The target was a PilZ domain-containing protein from Methylobacterium.

Target sequence: MSENRSLVRRQTFRHAEIIISAALAFTCSVANLTEAGALLLVRSESAVPDVFDLTIGPSDDRHPCRVIWRLPGEVGVCFETTRAEA

Starting antibody Fv, numbered sequentially along each chain: VH: QVQLVQSGAEVKKPGSSVKVSCKASGGTSDRLAFGWVRQAPGQGLEWVGSVIPSSGTANYARKFQGRVTITADKSSNIAYMELTSLRFEDTAVYYCARVYIPRGFLFGILYPRYMDVWGQGTTVTVSS VL: QSALTQPPSASGSPGQSVTISCTGTYNDDDDDYVFSWYQQHAGKVPKLMIFESFIPHSGVPDRFSGSKSGNTASLTVSGLQAEDEADYYCSSYDDDTERFVFGGGTKLTVL

This is the structural model for those sequences.
Amino acid sequence: MSENRSLVRRQTFRHAEIIISAALAFTCSVANLTEAGALLLVRSESAVPDVFDLTIGPSDDRHPCRVIWRLPGEVGVCFETTRAEA
Amino acid sequence: QVQLVQSGAEVKKPGSSVKVSCKASGGTSDRLAFGWVRQAPGQGLEWVGSVIPSSGTANYARKFQGRVTITADKSSNIAYMELTSLRFEDTAVYYCARVYIPRGFLFGILYPRYMDVWGQGTTVTVSS
Amino acid sequence: QSALTQPPSASGSPGQSVTISCTGTYNDDDDDYVFSWYQQHAGKVPKLMIFESFIPHSGVPDRFSGSKSGNTASLTVSGLQAEDEADYYCSSYDDDTERFVFGGGTKLTVL
Repeated sequence: MSENRSLVRRQTFRHAEIIISAALAFTCSVANLTEAGALLLVRSESAVPDVFDLTIGPSDDRHPCRVIWRLPGEVGVCFETTRAEA
Repeated sequence: QVQLVQSGAEVKKPGSSVKVSCKASGGTSDRLAFGWVRQAPGQGLEWVGSVIPSSGTANYARKFQGRVTITADKSSNIAYMELTSLRFEDTAVYYCARVYIPRGFLFGILYPRYMDVWGQGTTVTVSS
Repeated sequence: QSALTQPPSASGSPGQSVTISCTGTYNDDDDDYVFSWYQQHAGKVPKLMIFESFIPHSGVPDRFSGSKSGNTASLTVSGLQAEDEADYYCSSYDDDTERFVFGGGTKLTVL
């Protein structure tokens, strides 16, 4: 068993925001988080744009994301360390 | 879209058993876990147990351990709840519900989260 | 395995906001409660309203919102309407015991 997998599985789910524009964001939950990407639980997977910034918890840090796949109620994303204007 | 249709009402004597079925139909969701929740007259919701058909794993509330068996047939999308040694206090409406489990990345563990689709309920009356 | 405690009743007048609380019995060091909220009108089946503590389910009006602080979740109904009169249940899944639990329910009355 890889070290700390059980501890990673027990981390609290994080309230997050999918930033659409200065005036619009969608609330989501970060259900699985790695350095490379995340699983986001969402109200409507079809409403999530292909690229967006994600804010997690109270932090103002923006995490550039690209959607890799969509399923009912969820999207899988990868994090981009830097992104030219899309 | 996804609908859960349960078997009809049952009237049973104390000490007997009941088996309730729940068939999932319609929709495109492939989340194949079933939960069972009961509600006695005038009372709140009480989780009985759940089953994940892909692993065959079933989990039960402690108060039902030893008296309940929950199974599922993933080829037919039918789940069953059997409750044995029935008592008067087992009189309730028994709901099945689809349990949402995220798909996740390949390296992650998937946990049940909530019950998003509910069956119509099956009334079980335990009466002498 | 945690019990969830809800007030047995809540009330408000049309147009007001009402908040229903749901508290777990203990809070360990990873504070990992994930809450859901269900609405049940008299004689009807339960309906999922809020999942992941915060997210309104598809088709749920925006006046329903969820929040969480530690082991306590809150369901807030703003702009209260007559049709909001129902029983409300919180629920959580405990990944250590692999069990769901429901709160005792809160009867919301619209005055």

All structures, gains, losses and neutral effects described here were computed rather than measured.

It was through heavy-chain L106->D that the binder was first modified, and its predicted affinity rose. Neither side chain at this CDR-H3 position made a steady target contact, but neighboring heavy-chain F105 came to rest against target W69 and L71. The benefit may have been partly indirect, with aspartate tolerating solvent better than leucine and helping the loop settle. This candidate became the running best.

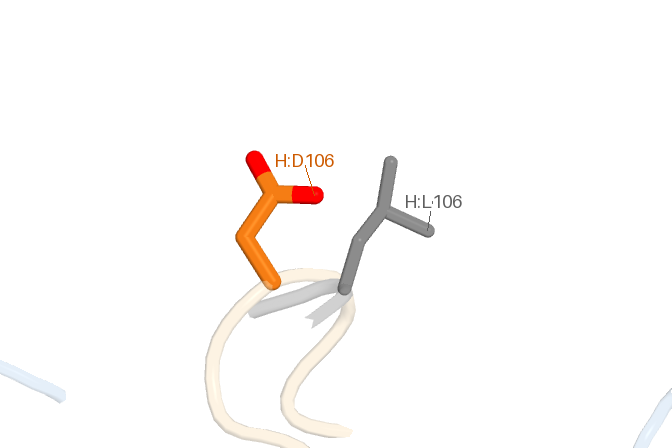
Heavy-chain L106->D, with the old side chain gray and the new one orange; target residues, blue in close-ups, are too distant to appear here. Throughout, dashed lines are the polar contacts of just the one model drawn; a bond that most other predictions lack is treated as absent in the text.

Under heavy-chain I109->G and Y111->G, both in CDR-H3, predicted affinity went down. I109 had no steady partner, and its replacement only grazed target Q11, while position 111 gave up light contact with target V8 and R9. Heavy-chain F105 also lost target L71, and heavy-chain F107 lost target N32 and T34, suggesting that the flexible glycines had unsettled the loop. The pair was discarded.

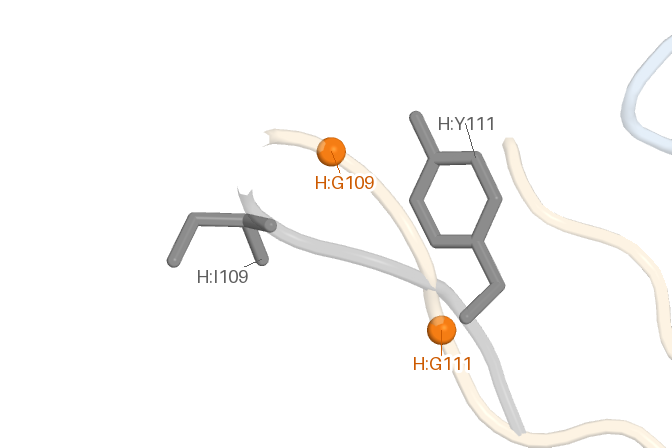
Heavy-chain I109->G and Y111->G, with the old binder overlaid on the new pose and no target residue near enough to draw.

The heavy-chain F105->L variant's affinity was predicted to stay about level with the running best. Leucine lay against target W69 and L71 as phenylalanine had, so this patch apparently accepted a hydrophobic partner with or without a ring. The running best kept F105.

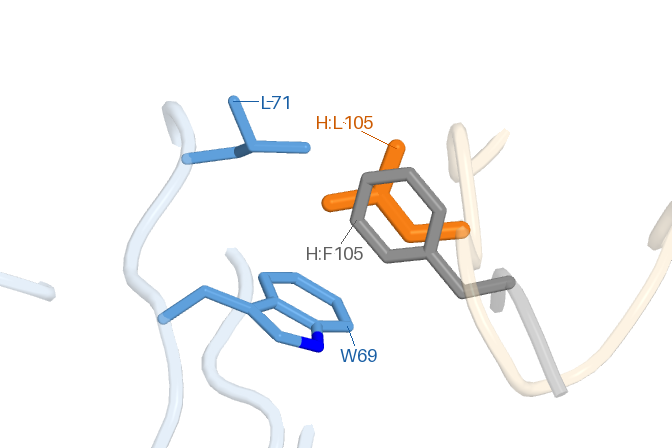
Heavy-chain F105->L beside target W69 and L71.

Heavy-chain G104->L with light-chain D31->F, set against the running best, was modelled as far weaker. The backbone hydrogen bond from G104 to target E74 gave way to leucine packing against target N32. In CDR-L1, position 31 traded faint contacts with target Q11 and F13 for one with R10. The pose shifted, and heavy-chain F105 and F107 lost contacts. Glycine permits backbone shapes that leucine resists, a plausible cause, although the mutations were not separated. Neither was kept.

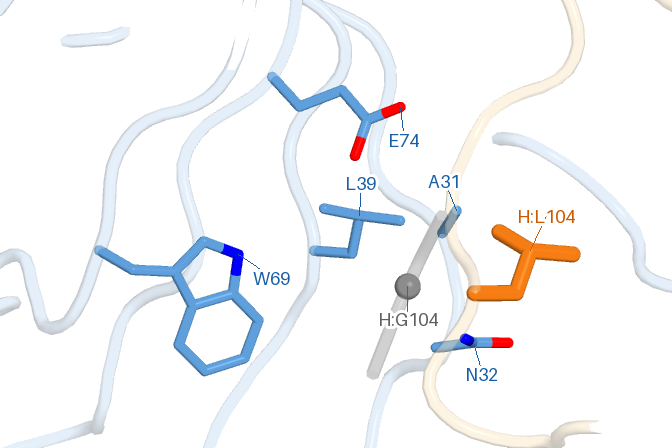
Heavy-chain G104->L among target A31, N32, L39, W69 and E74.

Consider heavy-chain Y111->G alone, which worsened predicted binding. The tyrosine had only brushed target V8 and R9, and glycine made no steady contact, yet the pose moved. Heavy-chain F105 exchanged target L71 for A38 and L39, while heavy-chain F107 lost its backbone hydrogen bond to target N32 and its packing against T34. In this background, the tyrosine seemed to help position the loop, and it stayed in the running best.

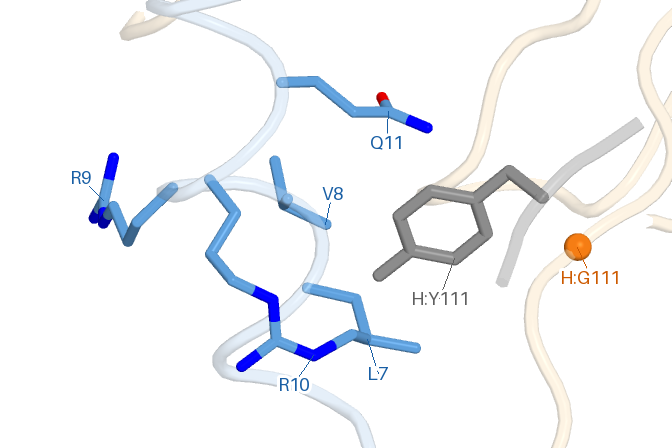
Heavy-chain Y111->G beside target residues L7 through Q11.

The mutation set of heavy-chain R31->Y and F105->L outperformed the running best in predicted binding. Position 31, in CDR-H1, had no steady target contact before or after, and L105 preserved the packing against target W69 and L71. Heavy-chain D106 gained a hydrogen bond to target W69, while light-chain V60 and D62 lost their hydrogen bond and salt bridge to target R43. Since F105->L alone had been neutral, the gain probably involved Y31 or the combination, though the contacts did not show how. Both mutations were carried forward.

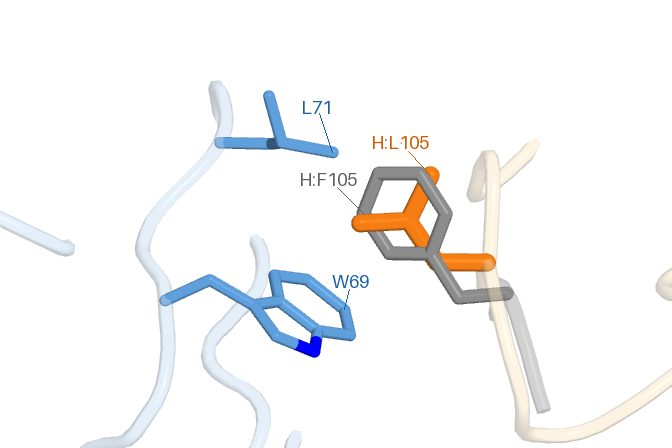
Heavy-chain F105->L with target W69 and L71.

It was through heavy-chain F107->Y and light-chain N27->F that the binder was next modified, and its predicted affinity fell. F107 had nestled among target N32, T34, G37, A38, L39 and W69, with a backbone hydrogen bond to N32. Tyrosine bonded to the backbone of target A38 but gave up that N32 bond and the T34 and G37 contacts, perhaps because its hydroxyl repositioned the ring. Position 27, in CDR-L1, had no steady partner in either form. Although heavy-chain Y31 gained packing against target P72, the candidate was dropped.

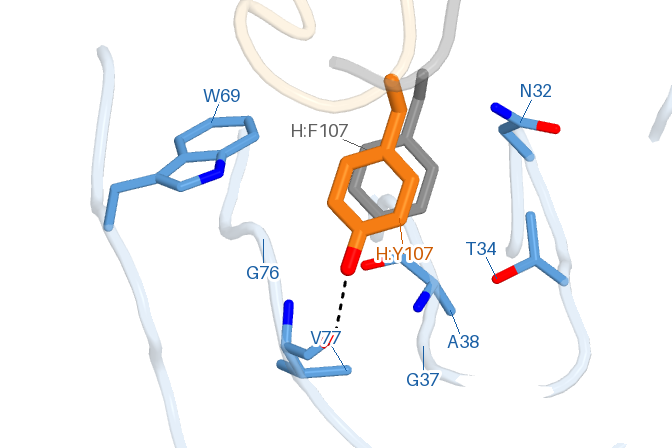
Heavy-chain F107->Y among target residues including N32, T34, G37, A38 and W69.

Under heavy-chain P102->V and light-chain H57->K, predicted affinity went down sharply. P102, in CDR-H3, had rested against target L41, whereas H57, in CDR-L2, had only skimmed target R43. The mutant could not be placed reliably on the target, so its contacts were unknown. Losing proline's rigidity or bringing lysine near arginine could each have contributed. The running best was unchanged.

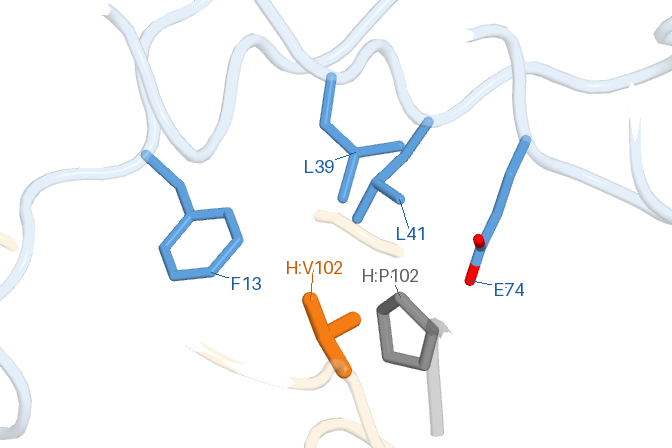
Heavy-chain P102->V with target F13, L39, L41 and E74.

The affinity of the heavy-chain P102->F and G104->R variant was predicted to sink far below the running best. Position 102 left target L41 for F13, A31 and L39, and position 104 replaced its bond to target E74 with glancing contacts. The shifted pose brought new contacts with target R5, but heavy-chain Y100 lost target P72, and heavy-chain R103 lost target L71 and E74. Two bulky residues were probably more than this compact stretch could accommodate, and both were rejected.

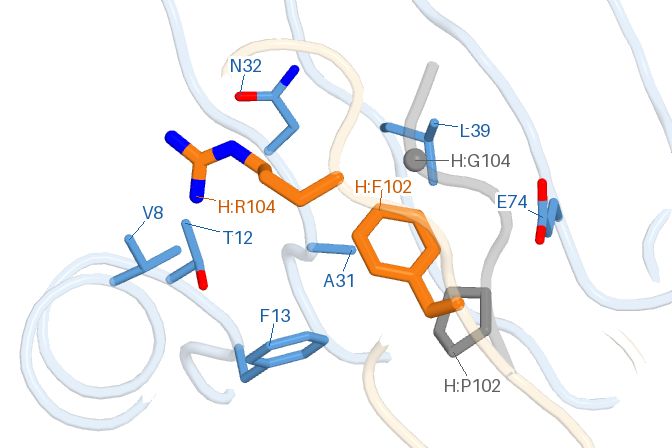
Heavy-chain P102->F and G104->R near target F13, A31, N32, L39 and E74, with the old binder overlaid on the new pose.

Heavy-chain F107->L with Y111->R, compared with the running best, was computed to bind more weakly. Leucine kept none of the phenylalanine's steady contacts, and arginine only grazed target Q11, where tyrosine had packed. The pose shifted, and heavy-chain L105, D106 and L110 lost contacts too. Hydrophobicity alone seemed insufficient at position 107, although the arginine may have shared the blame. Neither mutation was retained.

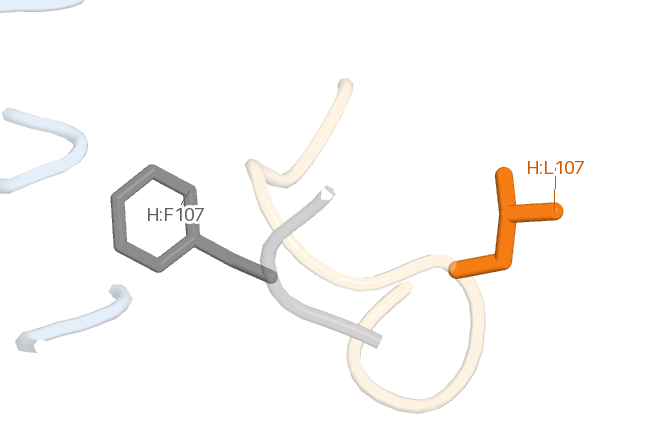
Heavy-chain F107->L, with the old binder overlaid on the new pose and no target residue near enough to draw.

Consider heavy-chain L110->A with R113->K, which greatly worsened predicted binding. In CDR-H3, L110 had covered target L39, while R113 had hydrogen-bonded to target Q11 and leaned against L41. Neither replacement held a steady contact. The binder moved, regaining light-chain bonds to target R43 but losing heavy-chain contacts with target W69 and L71. Alanine probably lacked the reach, and lysine kept the charge without arginine's flat, hydrogen-bonding guanidinium group. Their separate costs were unknown, and both were discarded.

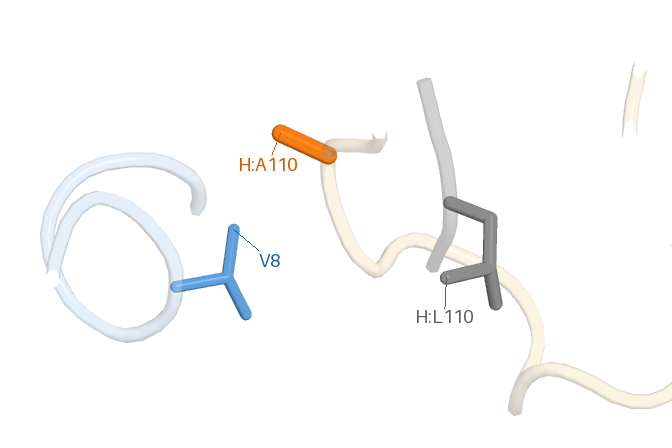
Heavy-chain L110->A near target V8, with the old binder overlaid on the new pose.

The mutation set of light-chain I55->W and D94->L fell far short of the running best in predicted binding. In CDR-L2, tryptophan kept isoleucine's contacts with target T27, C28 and R43 and added L41 and V42. Position 94, in CDR-L3, had no steady contact either way. However, the pose shifted, and heavy-chain Y100, R103 and L105 lost contacts with target P72, L71 and W69, respectively. The larger ring may have gained local packing by displacing CDR-H3, though D94->L could also have mattered. The pair was dropped.

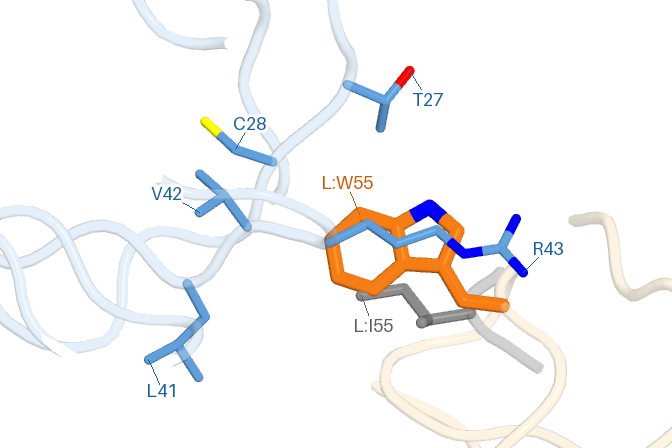
Light-chain I55->W among target T27, C28, L41, V42 and R43, with the old binder overlaid on the new pose.

It was through heavy-chain G104->E alone that the next candidate differed, and its predicted affinity fell steeply. The backbone bond to target E74 disappeared, and glutamate found no steady partner. Heavy-chain L105 lost target L71, and heavy-chain D106 lost target W69. Repulsion from E74 was possible, but candidates bearing leucine or arginine here had lost the same bond, suggesting a need for glycine's small size or backbone freedom. Glycine was retained.

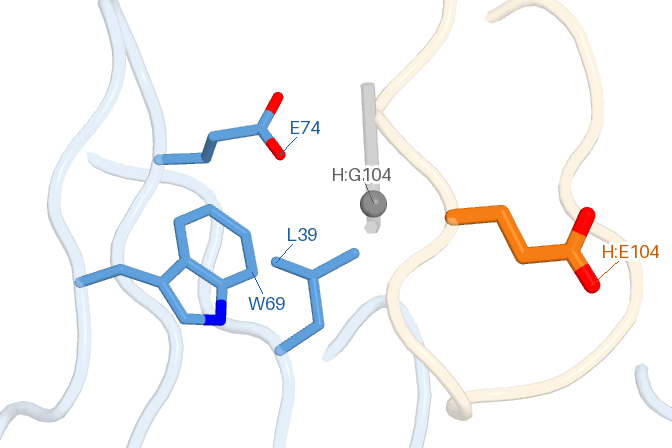
Heavy-chain G104->E beside target L39, W69 and E74.

Under heavy-chain D106->L, a return to the starting residue, predicted affinity went down. Leucine's side chain could not replace the hydrogen bond to target W69 and made no steady contact of its own. The exchange had now favored aspartate in both directions, consistent with a polar residue suiting this site, and D106 stayed.

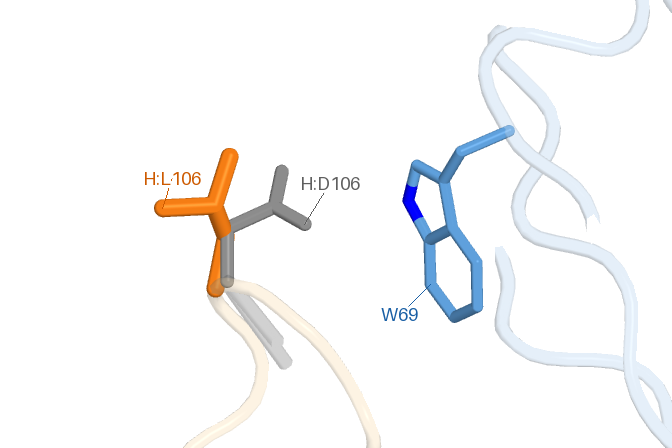
Heavy-chain D106->L beside target W69.

The affinity of the variant combining heavy-chain Y111->G and light-chain V34->P was predicted to rise above the running best. G111 replaced tyrosine's packing against target Q11 with a backbone hydrogen bond. Heavy-chain P112 also gained a backbone bond to Q11, and heavy-chain R113 packed against Q11 and bonded to the backbone of target T12. In CDR-L1, proline kept valine's contact with target F13. Removing the tyrosine may have let the loop approach more closely. Yet Y111->G had been unfavorable earlier, so its effect may have depended on P34 or the intervening mutations, and neither new mutation could be credited alone. Both were kept.

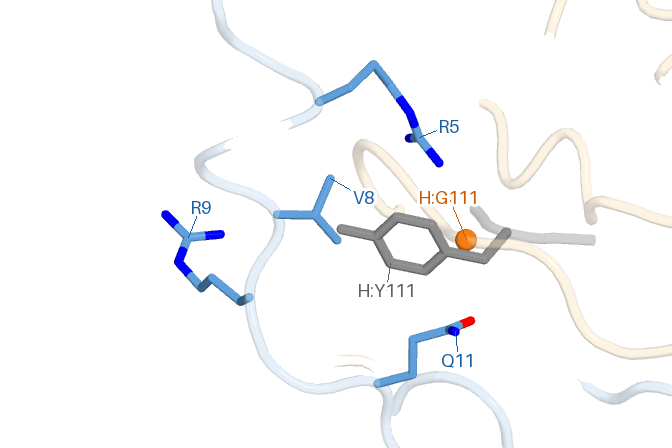
Heavy-chain Y111->G with target R5, V8, R9 and Q11.

The overall best design carried heavy-chain R31->Y, F105->L, L106->D and Y111->G, together with light-chain V34->P. It was predicted to bind far better than the starting antibody, through a confidently modelled interface.

Final sequence: VH: QVQLVQSGAEVKKPGSSVKVSCKASGGTSDYLAFGWVRQAPGQGLEWVGSVIPSSGTANYARKFQGRVTITADKSSNIAYMELTSLRFEDTAVYYCARVYIPRGLDFGILGPRYMDVWGQGTTVTVSS VL: QSALTQPPSASGSPGQSVTISCTGTYNDDDDDYPFSWYQQHAGKVPKLMIFESFIPHSGVPDRFSGSKSGNTASLTVSGLQAEDEADYYCSSYDDDTERFVFGGGTKLTVL

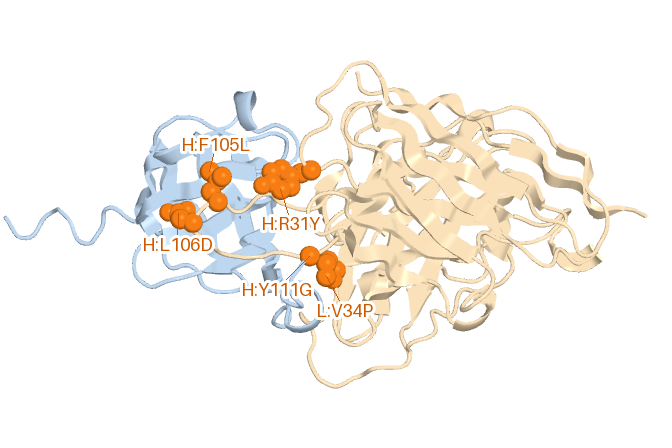
The whole final complex, with the target pale blue, the binder pale orange and side chains that differ from the start as orange spheres.

The predictions favored a binder anchored by heavy-chain CDR-H3. This loop offered glycine at 104 for a backbone bond to target E74, leucine or phenylalanine at 105 for target W69 and L71, aspartate at 106, and phenylalanine at 107 for the surface around target N32 and L39. Heavy-chain P102 and L110 covered target L41 and L39, heavy-chain Y100 bonded to target P72 through E74, and heavy-chain R113 and the backbone at 111 and 112 engaged target Q11. Light-chain P34, E52 and F54 surrounded target F13, while the moderately sized light-chain I55 met target T27, C28 and R43.

The predictions argued most clearly against adding a side chain at heavy-chain 104. With less certainty, because the mutations came in pairs, they disfavored replacing heavy-chain P102, F107, L110 or R113, or enlarging light-chain I55. Glycine at heavy-chain 111 was favored only in the final combination. Throughout, new contacts did not compensate for dislodging CDR-H3.